Substitutions in a minibinder against a RelE/ParE family toxin

The target is a bacterial RelE/ParE family toxin from a type II toxin-antitoxin system: MVQVHISRPAEADLEHIFAVSLERWGEDGRARYLALVKAAFHAIASDPKGPTTRDRSALLAGTRSLHLRHVPGDHRVRDPVHVIFYRAGRASVEIVRVLHERMDPGDHLPRPSSRRRARRR

The starting design is an 84-residue minibinder: SRKERFKRFVRSLLKSMGIADRVIVFMIFWLFPVIDAMILAGSFDKEAILEQVKKGLKVIFPDDEKKRERIYKRFEEDLDKGLQ

Folding the sequences together gives this model.
């Protein structure tokens, strides 16, 4: 199981998500969503390139995503709407952002250095 | 804010004990309902926080009673300072 590091932006994303879930669904709904996110981080740590994850290299090199709807198990969360974006290294994973499925991830992922205009030669 | 000071306290304490970042984030968010209730009520309840710490540690470290007790003691000793 690889080490999981959570970026400050991803932590802020989670804080906002859990505040909204408390408002919408009360403490029980928030607890179920928290358990789902915990299970998602565990799944990523156990198999960062597993079949339920997506290659997002077209958005940002080395980036993958896992939609919460694809997390294994019965988490009793009806229609989870968030996507975890992460970078997988050899010994570790960095959680980059946790975004609503309706958000354009290109607007919210860290800008690559010069990658957007870099020429592959 | 009180939530930001609480987050810094938990992070500093658990990092000093070599705890993984994902566990630190879980503990922070695990404790938020108790913190939110105290902020809403305008009062501080150290024992309510410690009860939730004990429960969260059992979820995280179910088979390591020694580690659970070490972490709990650090919370018990430092919690008032962390919320100042």
């Amino acid at each position: 199981m690889v080490q999981v590091h959570i970026s400050r932006p991803a932590e802020a994303d989670l804080e906002h998500i859990f505040a909204v879930s408390l408002e919408r669904w009360g403490e029980d709904g928030r607890a179920r969503y928290l358990a789902l996110v915990k299970a998602a981080f565990h799944a990523i740590a156990s198999d960062p390139k597993g079949p339920t994850t997506r290659d997002r290299s077209a958005l940002l090199a080395g980036t993958r995503s896992l939609h919460l709807r694809h997390v294994p198990g019965d988490h009793r969360v009806r229609d989870p709407v968030h996507v975890i974006f992460y970078r997988a290294g050899r010994a570790s994973v960095e959680i980059v952002r946790v975004l609503h499925e309706r958000m354009d991830p290109g607007d919210h992922l860290p800008r690559p250095s010069s990658r957007r205009r870099a020429r592959r030669r | 804010s009180r939530k930001e000071r609480f987050k810094r306290f938990v992070r500093s304490l658990l990092k000093s004990m070599g705890i993984a970042d994902r566990v630190i984030v879980f503990m922070i968010f695990w404790l938020f309902p108790v913190i939110d209730a105290m902020i809403l009520a305008g009062s501080f309840d150290k024992e309510a926080i410690l009860e939730q710490v004990k429960k969260g540690l059992k979820v995280i470290f179910p088979d390591d009673e020694k580690k659970r007790e070490r972490i709990y003691k650090r919370f018990e000793e430092d919690l008032d300072k962390g919320l100042q």

The site spans a target strand, carrying Val4, His5 and Ile6, and a helical surface where hydrophobic Leu14, Phe18, Leu22, Ala31, Leu34, Val37 and Phe41 lie among charged Arg8, Glu11, Glu15, Glu27, Arg30 and Lys38. The starting binder lays its second helix against this site, while its first helix supplies salt bridges. All structures and binding outcomes here are computed from models of the complex, and none is measured. Each variant is compared with the parent, the best design so far, and its substitutions are carried forward only if it takes the parent's place.

The first variant combines K7Q and F29G, and predicted affinity falls. In the parent, Lys7 on helix 1 pairs with target Glu15, and Phe29 on helix 2 covers target Glu11, Leu14, Glu15 and Phe18. The variant cannot be placed reliably on the target. Glutamine removes a charge, while glycine removes a side chain and tends to loosen helices, so either could be responsible.

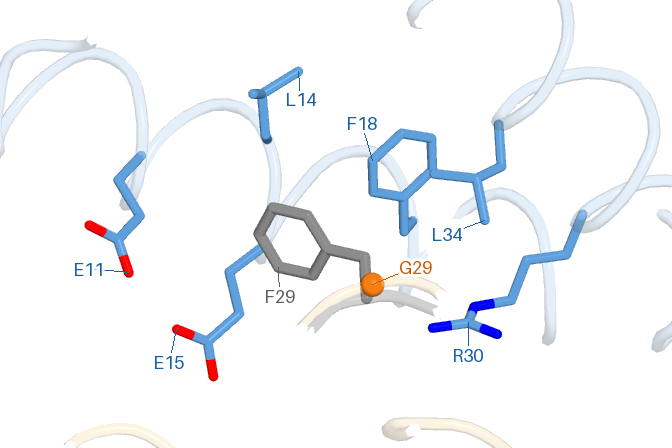
F29G laid onto the parent's pose, with the old side chain in gray, the new residue in orange, and target residues including Glu11, Leu14, Glu15 and Phe18 in blue. Here and below, any dashes link polar atoms that lie close in one sampled model; the text follows the consensus of the predictions, so the two can differ.

F29Y comes out behind in the prediction. Tyrosine adds only a hydroxyl to the ring lying against target Leu14 and Phe18, yet no dependable binding arrangement emerges. There may be too little room for a longer side chain with a polar tip.

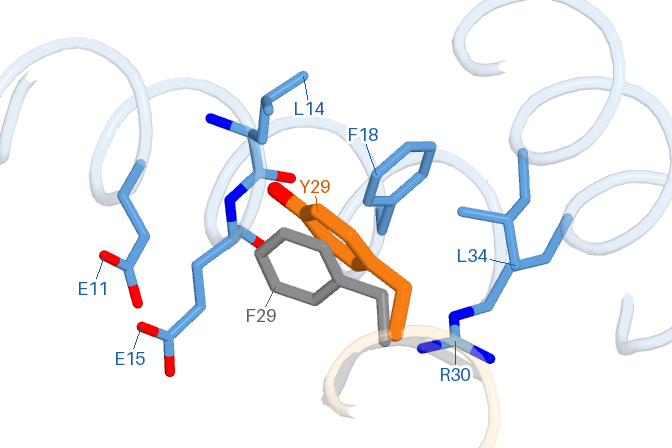
F29Y overlaid on the parent's pose, near target Glu11, Leu14, Glu15 and Phe18.

D21Y is predicted to be damaging. Binder Asp21, on helix 2, only grazes target Val4 and His5, and the variant's placement is uncertain. Such light contacts do not explain the result.

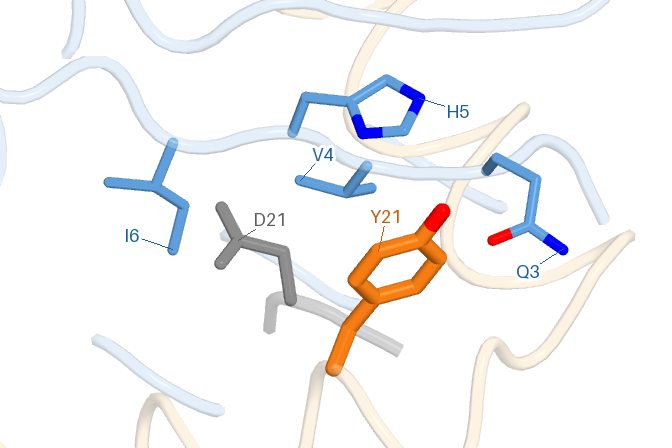
D21Y in the parent's pose, beside target Gln3, Val4, His5 and Ile6.

With E4K and V25A together, predicted affinity is lower. Binder Glu4 on helix 1 has no lasting target contact, whereas Val25 on helix 2 rests on target Ile6. Alanine would shrink that hydrophobic contact, but the variant yields no trustworthy complex, and the charge reversal may also matter.

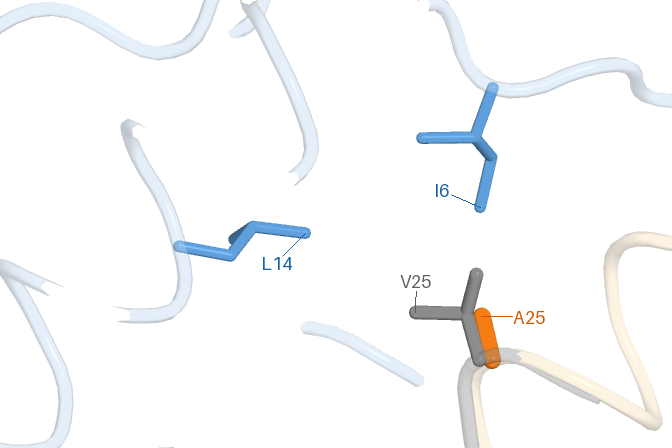
V25A superimposed on the parent's pose, with target Ile6 and Leu14.

R22D makes predicted affinity rise sharply. Binder Arg22 on helix 2 touches target Val4; aspartate keeps that contact and adds target Ile6. Farther along the helix, binder Trp30 gains contact with target Glu27. The shorter side chain may let the helix settle closer to the strand. This variant becomes the parent.

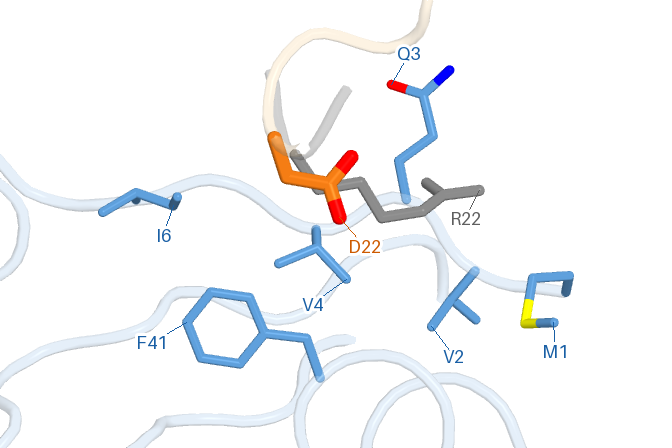
R22D among target residues including Val4, Ile6 and Phe41.

F26D is predicted to destabilize the complex severely. In the new parent, Phe26 on helix 2 nestles among target Phe18, Leu34, Val37, Lys38 and Phe41. With aspartate, the binder finds no convincing position, probably because this largely hydrophobic pocket cannot repay the cost of stripping water from a charge.

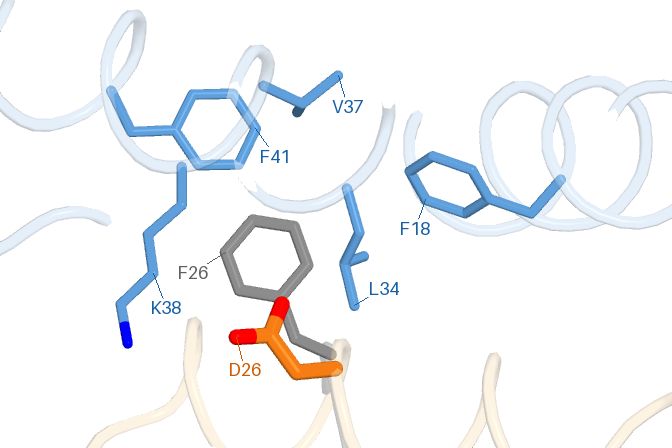
F26D with target Phe18, Leu34, Val37, Lys38 and Phe41.

The pair W30Y and P33V comes out far behind in the prediction. Binder Trp30 lies against target Glu27, Arg30, Ala31 and Leu34 and makes a backbone hydrogen bond to that arginine; tyrosine retains only Leu34. Binder position 33, also on helix 2, touches target Leu22 as either proline or valine, while binder Asp22 trades target Val4 for Phe41. The contacts point toward the lost tryptophan, though this pair cannot establish that.

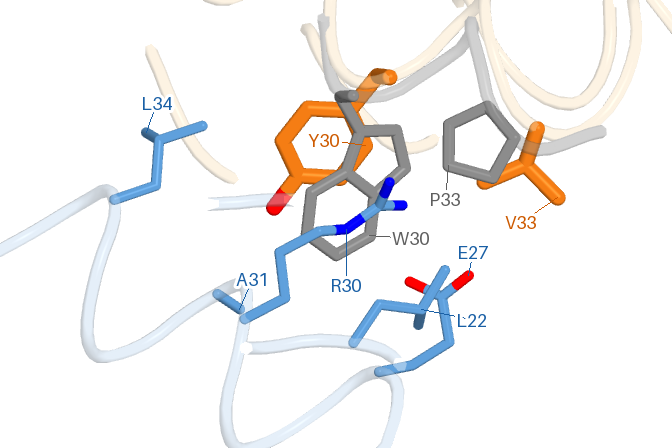
W30Y and P33V near target Leu22, Glu27, Arg30, Ala31 and Leu34.

For W30Y alone, predicted affinity is much lower. Tyrosine keeps the packing and backbone hydrogen bond with target Arg30 but loses Glu27, Ala31 and Leu34. A new backbone hydrogen bond from binder Phe29 to target Arg30 does not compensate. The substitution is thus enough for a large loss without P33V, plausibly because a single ring spans less of this surface than an indole.

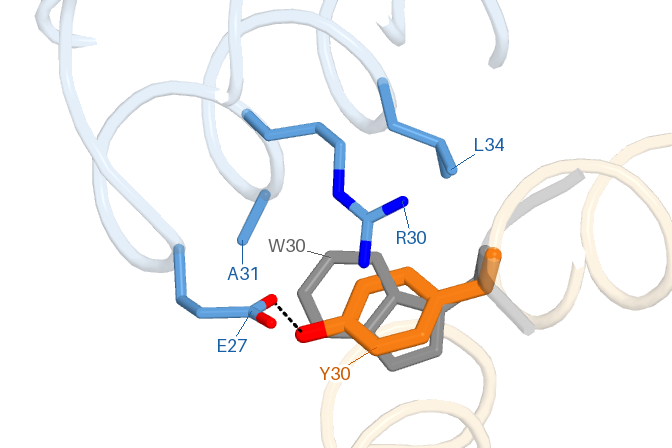
W30Y beside target Glu27, Arg30, Ala31 and Leu34.

F26Y is predicted to be highly damaging. The ring still meets target Leu34, Lys38 and Phe41 but loses Phe18 and Val37, suggesting that the hydroxyl keeps it from seating fully in the pocket. Elsewhere, binder Val59 reaches target Leu34, and binder Lys7 replaces Lys3 as the partner of target Glu15.

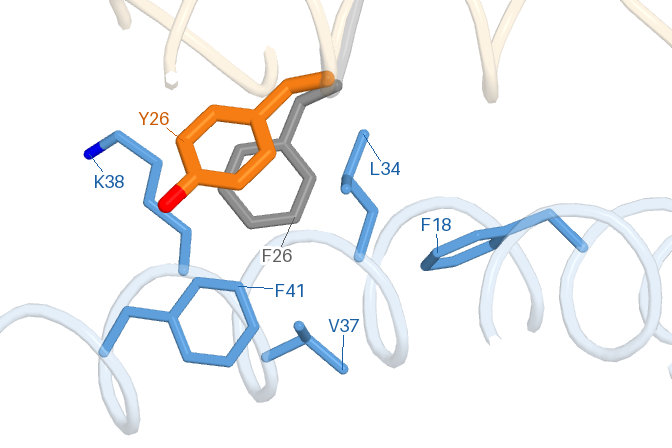
F26Y among target Phe18, Leu34, Val37, Lys38 and Phe41.

When F26R accompanies F32Y, predicted affinity falls steeply. The parent's Phe26 fills the hydrophobic pocket, and its Phe32 on helix 2 leans on target Glu15; the variant has no well-defined binding mode. A charge in the pocket is a likely cause, consistent with F26D, although the share due to F32Y is unknown.

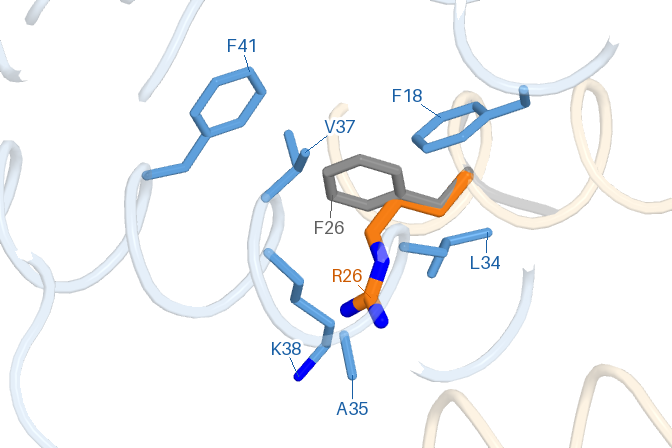
F26R placed in the parent's pose, near target Phe18, Leu34, Val37, Lys38 and Phe41.

F29T is predicted to be advantageous. In this parent, Phe29 touches target Glu11, Leu14 and Glu15; threonine exchanges Glu11 for Phe18. Binder Asp21 gains a hydrogen bond to the backbone of target Ile6, binder Lys7 takes over from Lys3 at target Glu15, and binder Arg11 approaches the like-charged target Arg8. A compact side chain may allow closer seating than an aromatic ring while offering packing that glycine lacks, though glycine and tyrosine were tried in the earlier parent. F29T joins R22D in the parent.

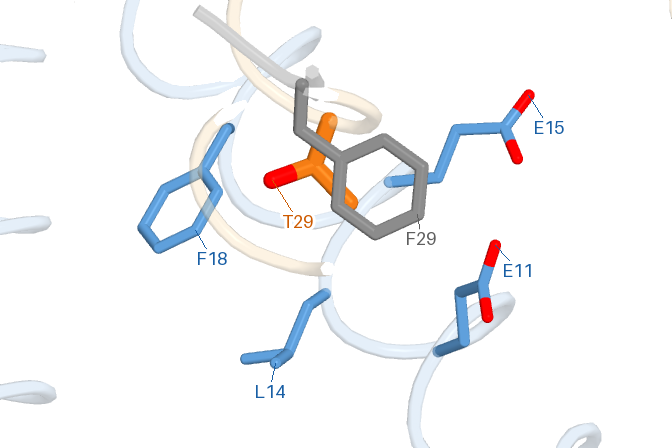
F29T with target Glu11, Leu14, Glu15 and Phe18.

V25I with K55Y comes out behind in the prediction. Isoleucine touches target Ile6 and Glu11, as valine does. On binder helix 3, Lys55 gives up its salt bridge with target Glu27, and tyrosine instead lies against target Glu27 and Ala31 and hydrogen bonds to Asp28. Binder Asp21 loses its bond to the strand, and binder Arg11 moves away from target Arg8. The lost salt bridge and strand bond may outweigh the new contacts, but neither substitution is isolated.

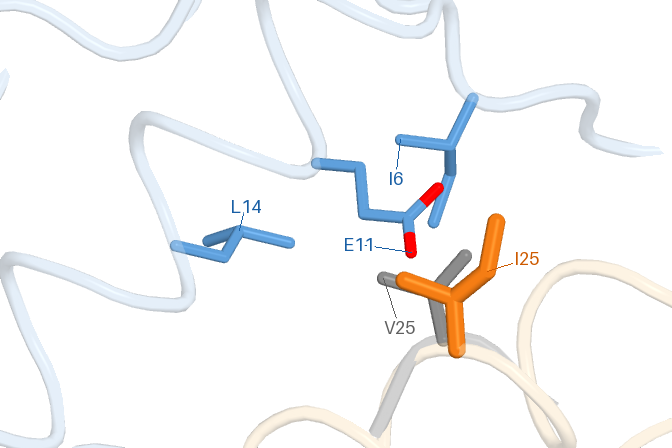
V25I beside target Ile6, Glu11 and Leu14.

Together, R11A and Q52G are predicted to destabilize the complex greatly. In the parent, Arg11 on helix 1 forms a salt bridge with target Glu11, and Gln52 on helix 3 hydrogen bonds to target Glu27. Neither replacement can make those side-chain interactions, and no reliable complex results. Either loss could contribute.

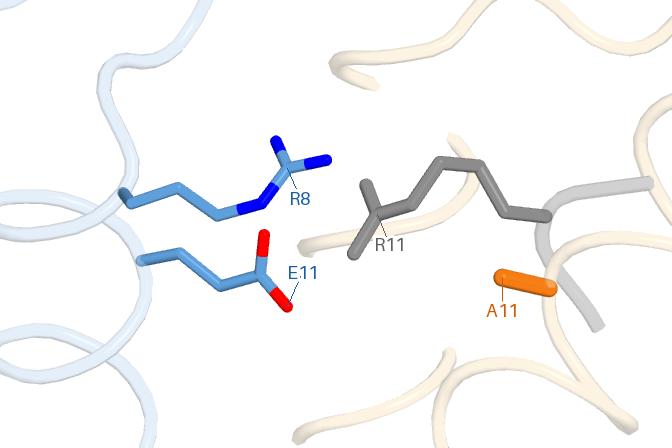
R11A overlaid on the parent's pose, with target Arg8 and Glu11.

With R11E, predicted affinity is far lower. Binder Arg11 sits near both target Arg8 and Glu11, so glutamate could attract the former while repelling the latter. The variant's position is unresolved, but the outcome suggests that pairing with Glu11 matters more than relieving repulsion from Arg8.

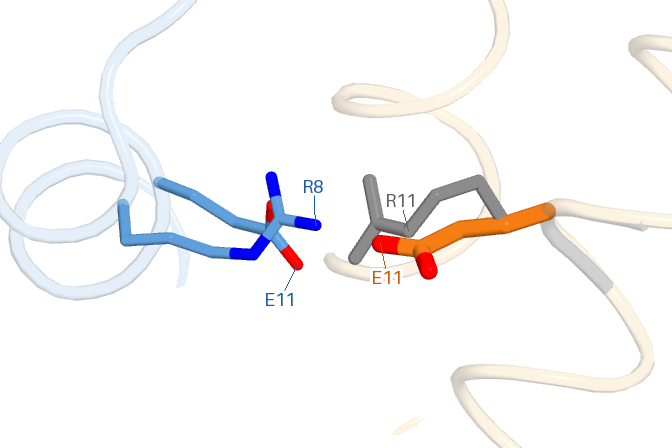
R11E in the parent's pose, near target Arg8 and Glu11.

W30R sends predicted affinity down sharply. The parent's indole covers target Glu27, Arg30, Ala31 and Leu34, whereas the variant has no credible fit. Like tyrosine, arginine lacks that broad ring surface, and it may also be repelled by the target's own Arg30.

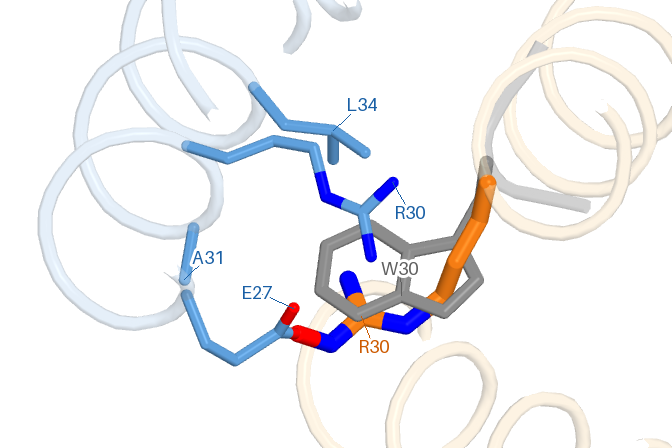
W30R with target Glu27, Arg30, Ala31 and Leu34.

F26M is predicted to be damaging. Methionine keeps target Leu34, Lys38 and Phe41 but misses Phe18 and Val37. Binder Thr29 gains target Glu11, binder Val59 gains target Leu34 and Ala35, and binder Pro33 leaves target Leu22. The penalty is milder than for aspartate or tyrosine in the previous parent, which suggests that a nonpolar side chain helps but phenylalanine's shape matters too.

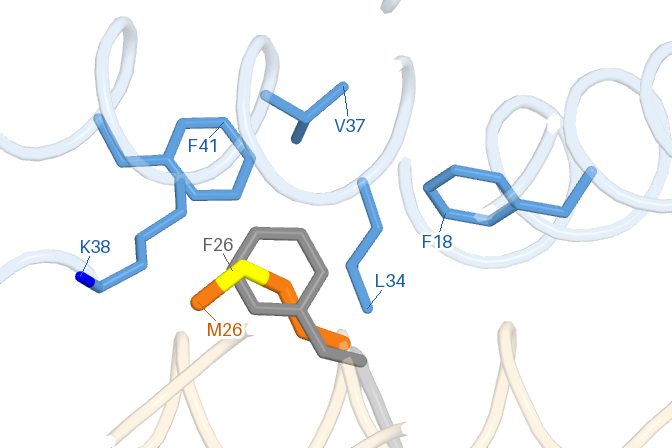
F26M among target Phe18, Leu34, Val37, Lys38 and Phe41.

V23D with F32A comes out ahead in the prediction. Binder Val23 on helix 2 has no consistent target partner, whereas aspartate forms a salt bridge with target Lys38. Binder Ala32 still touches target Glu15, as phenylalanine did. Binder Lys3 regains its salt bridge to that glutamate, binder Asp36 brings a like charge near it, and binder Val59 meets target Leu34. The added salt bridges may explain the gain, but credit cannot be divided between the substitutions. Both are kept.

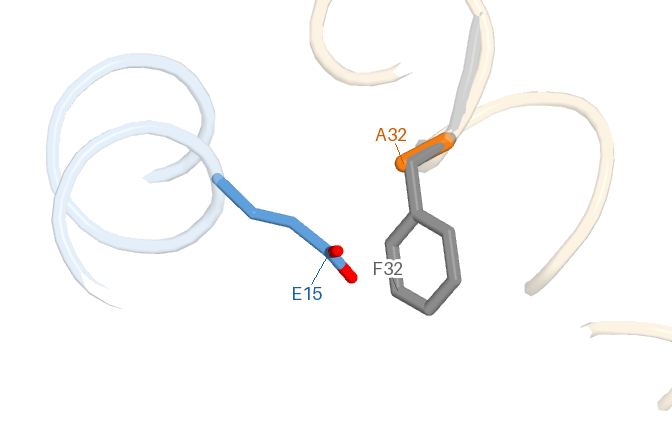
F32A beside target Glu15.

The best design overall carries R22D, V23D, F29T and F32A. Its interface is confidently modelled, and its predicted affinity is much higher than that of the starting design. Its sequence is: SRKERFKRFVRSLLKSMGIADDDIVFMITWLAPVIDAMILAGSFDKEAILEQVKKGLKVIFPDDEKKRERIYKRFEEDLDKGLQ

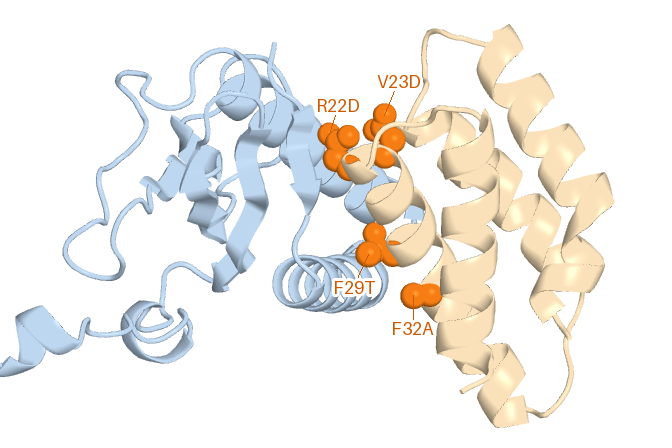
The final complex, with the target in pale blue, the binder in pale orange, and side chains that differ from the start as orange spheres.

The predictions favor an interface carried by binder helix 2, with phenylalanine at 26 in the pocket around target Phe18, Val37 and Phe41, and tryptophan at 30 across target Arg30, Ala31 and Leu34. Around these anchors they favor compact side chains: aspartate at 22 against the strand, threonine at 29 against target Leu14 and Phe18, and, as a pair, aspartate at 23 by target Lys38 with alanine at 32. Binder Asp21 is worth retaining, as is Val25, although the latter was only changed alongside other substitutions.

On the flanking helices, the predictions favor polar partners for the target's glutamates: binder Arg11 for Glu11 and, on the weaker evidence of paired substitutions, binder Lys7 for Glu15 and binder Gln52 and Lys55 for Glu27. They disfavor a charge, a hydroxyl or methionine at binder position 26, tyrosine or arginine at 30, tyrosine at 21 or 29, and a negative charge at 11.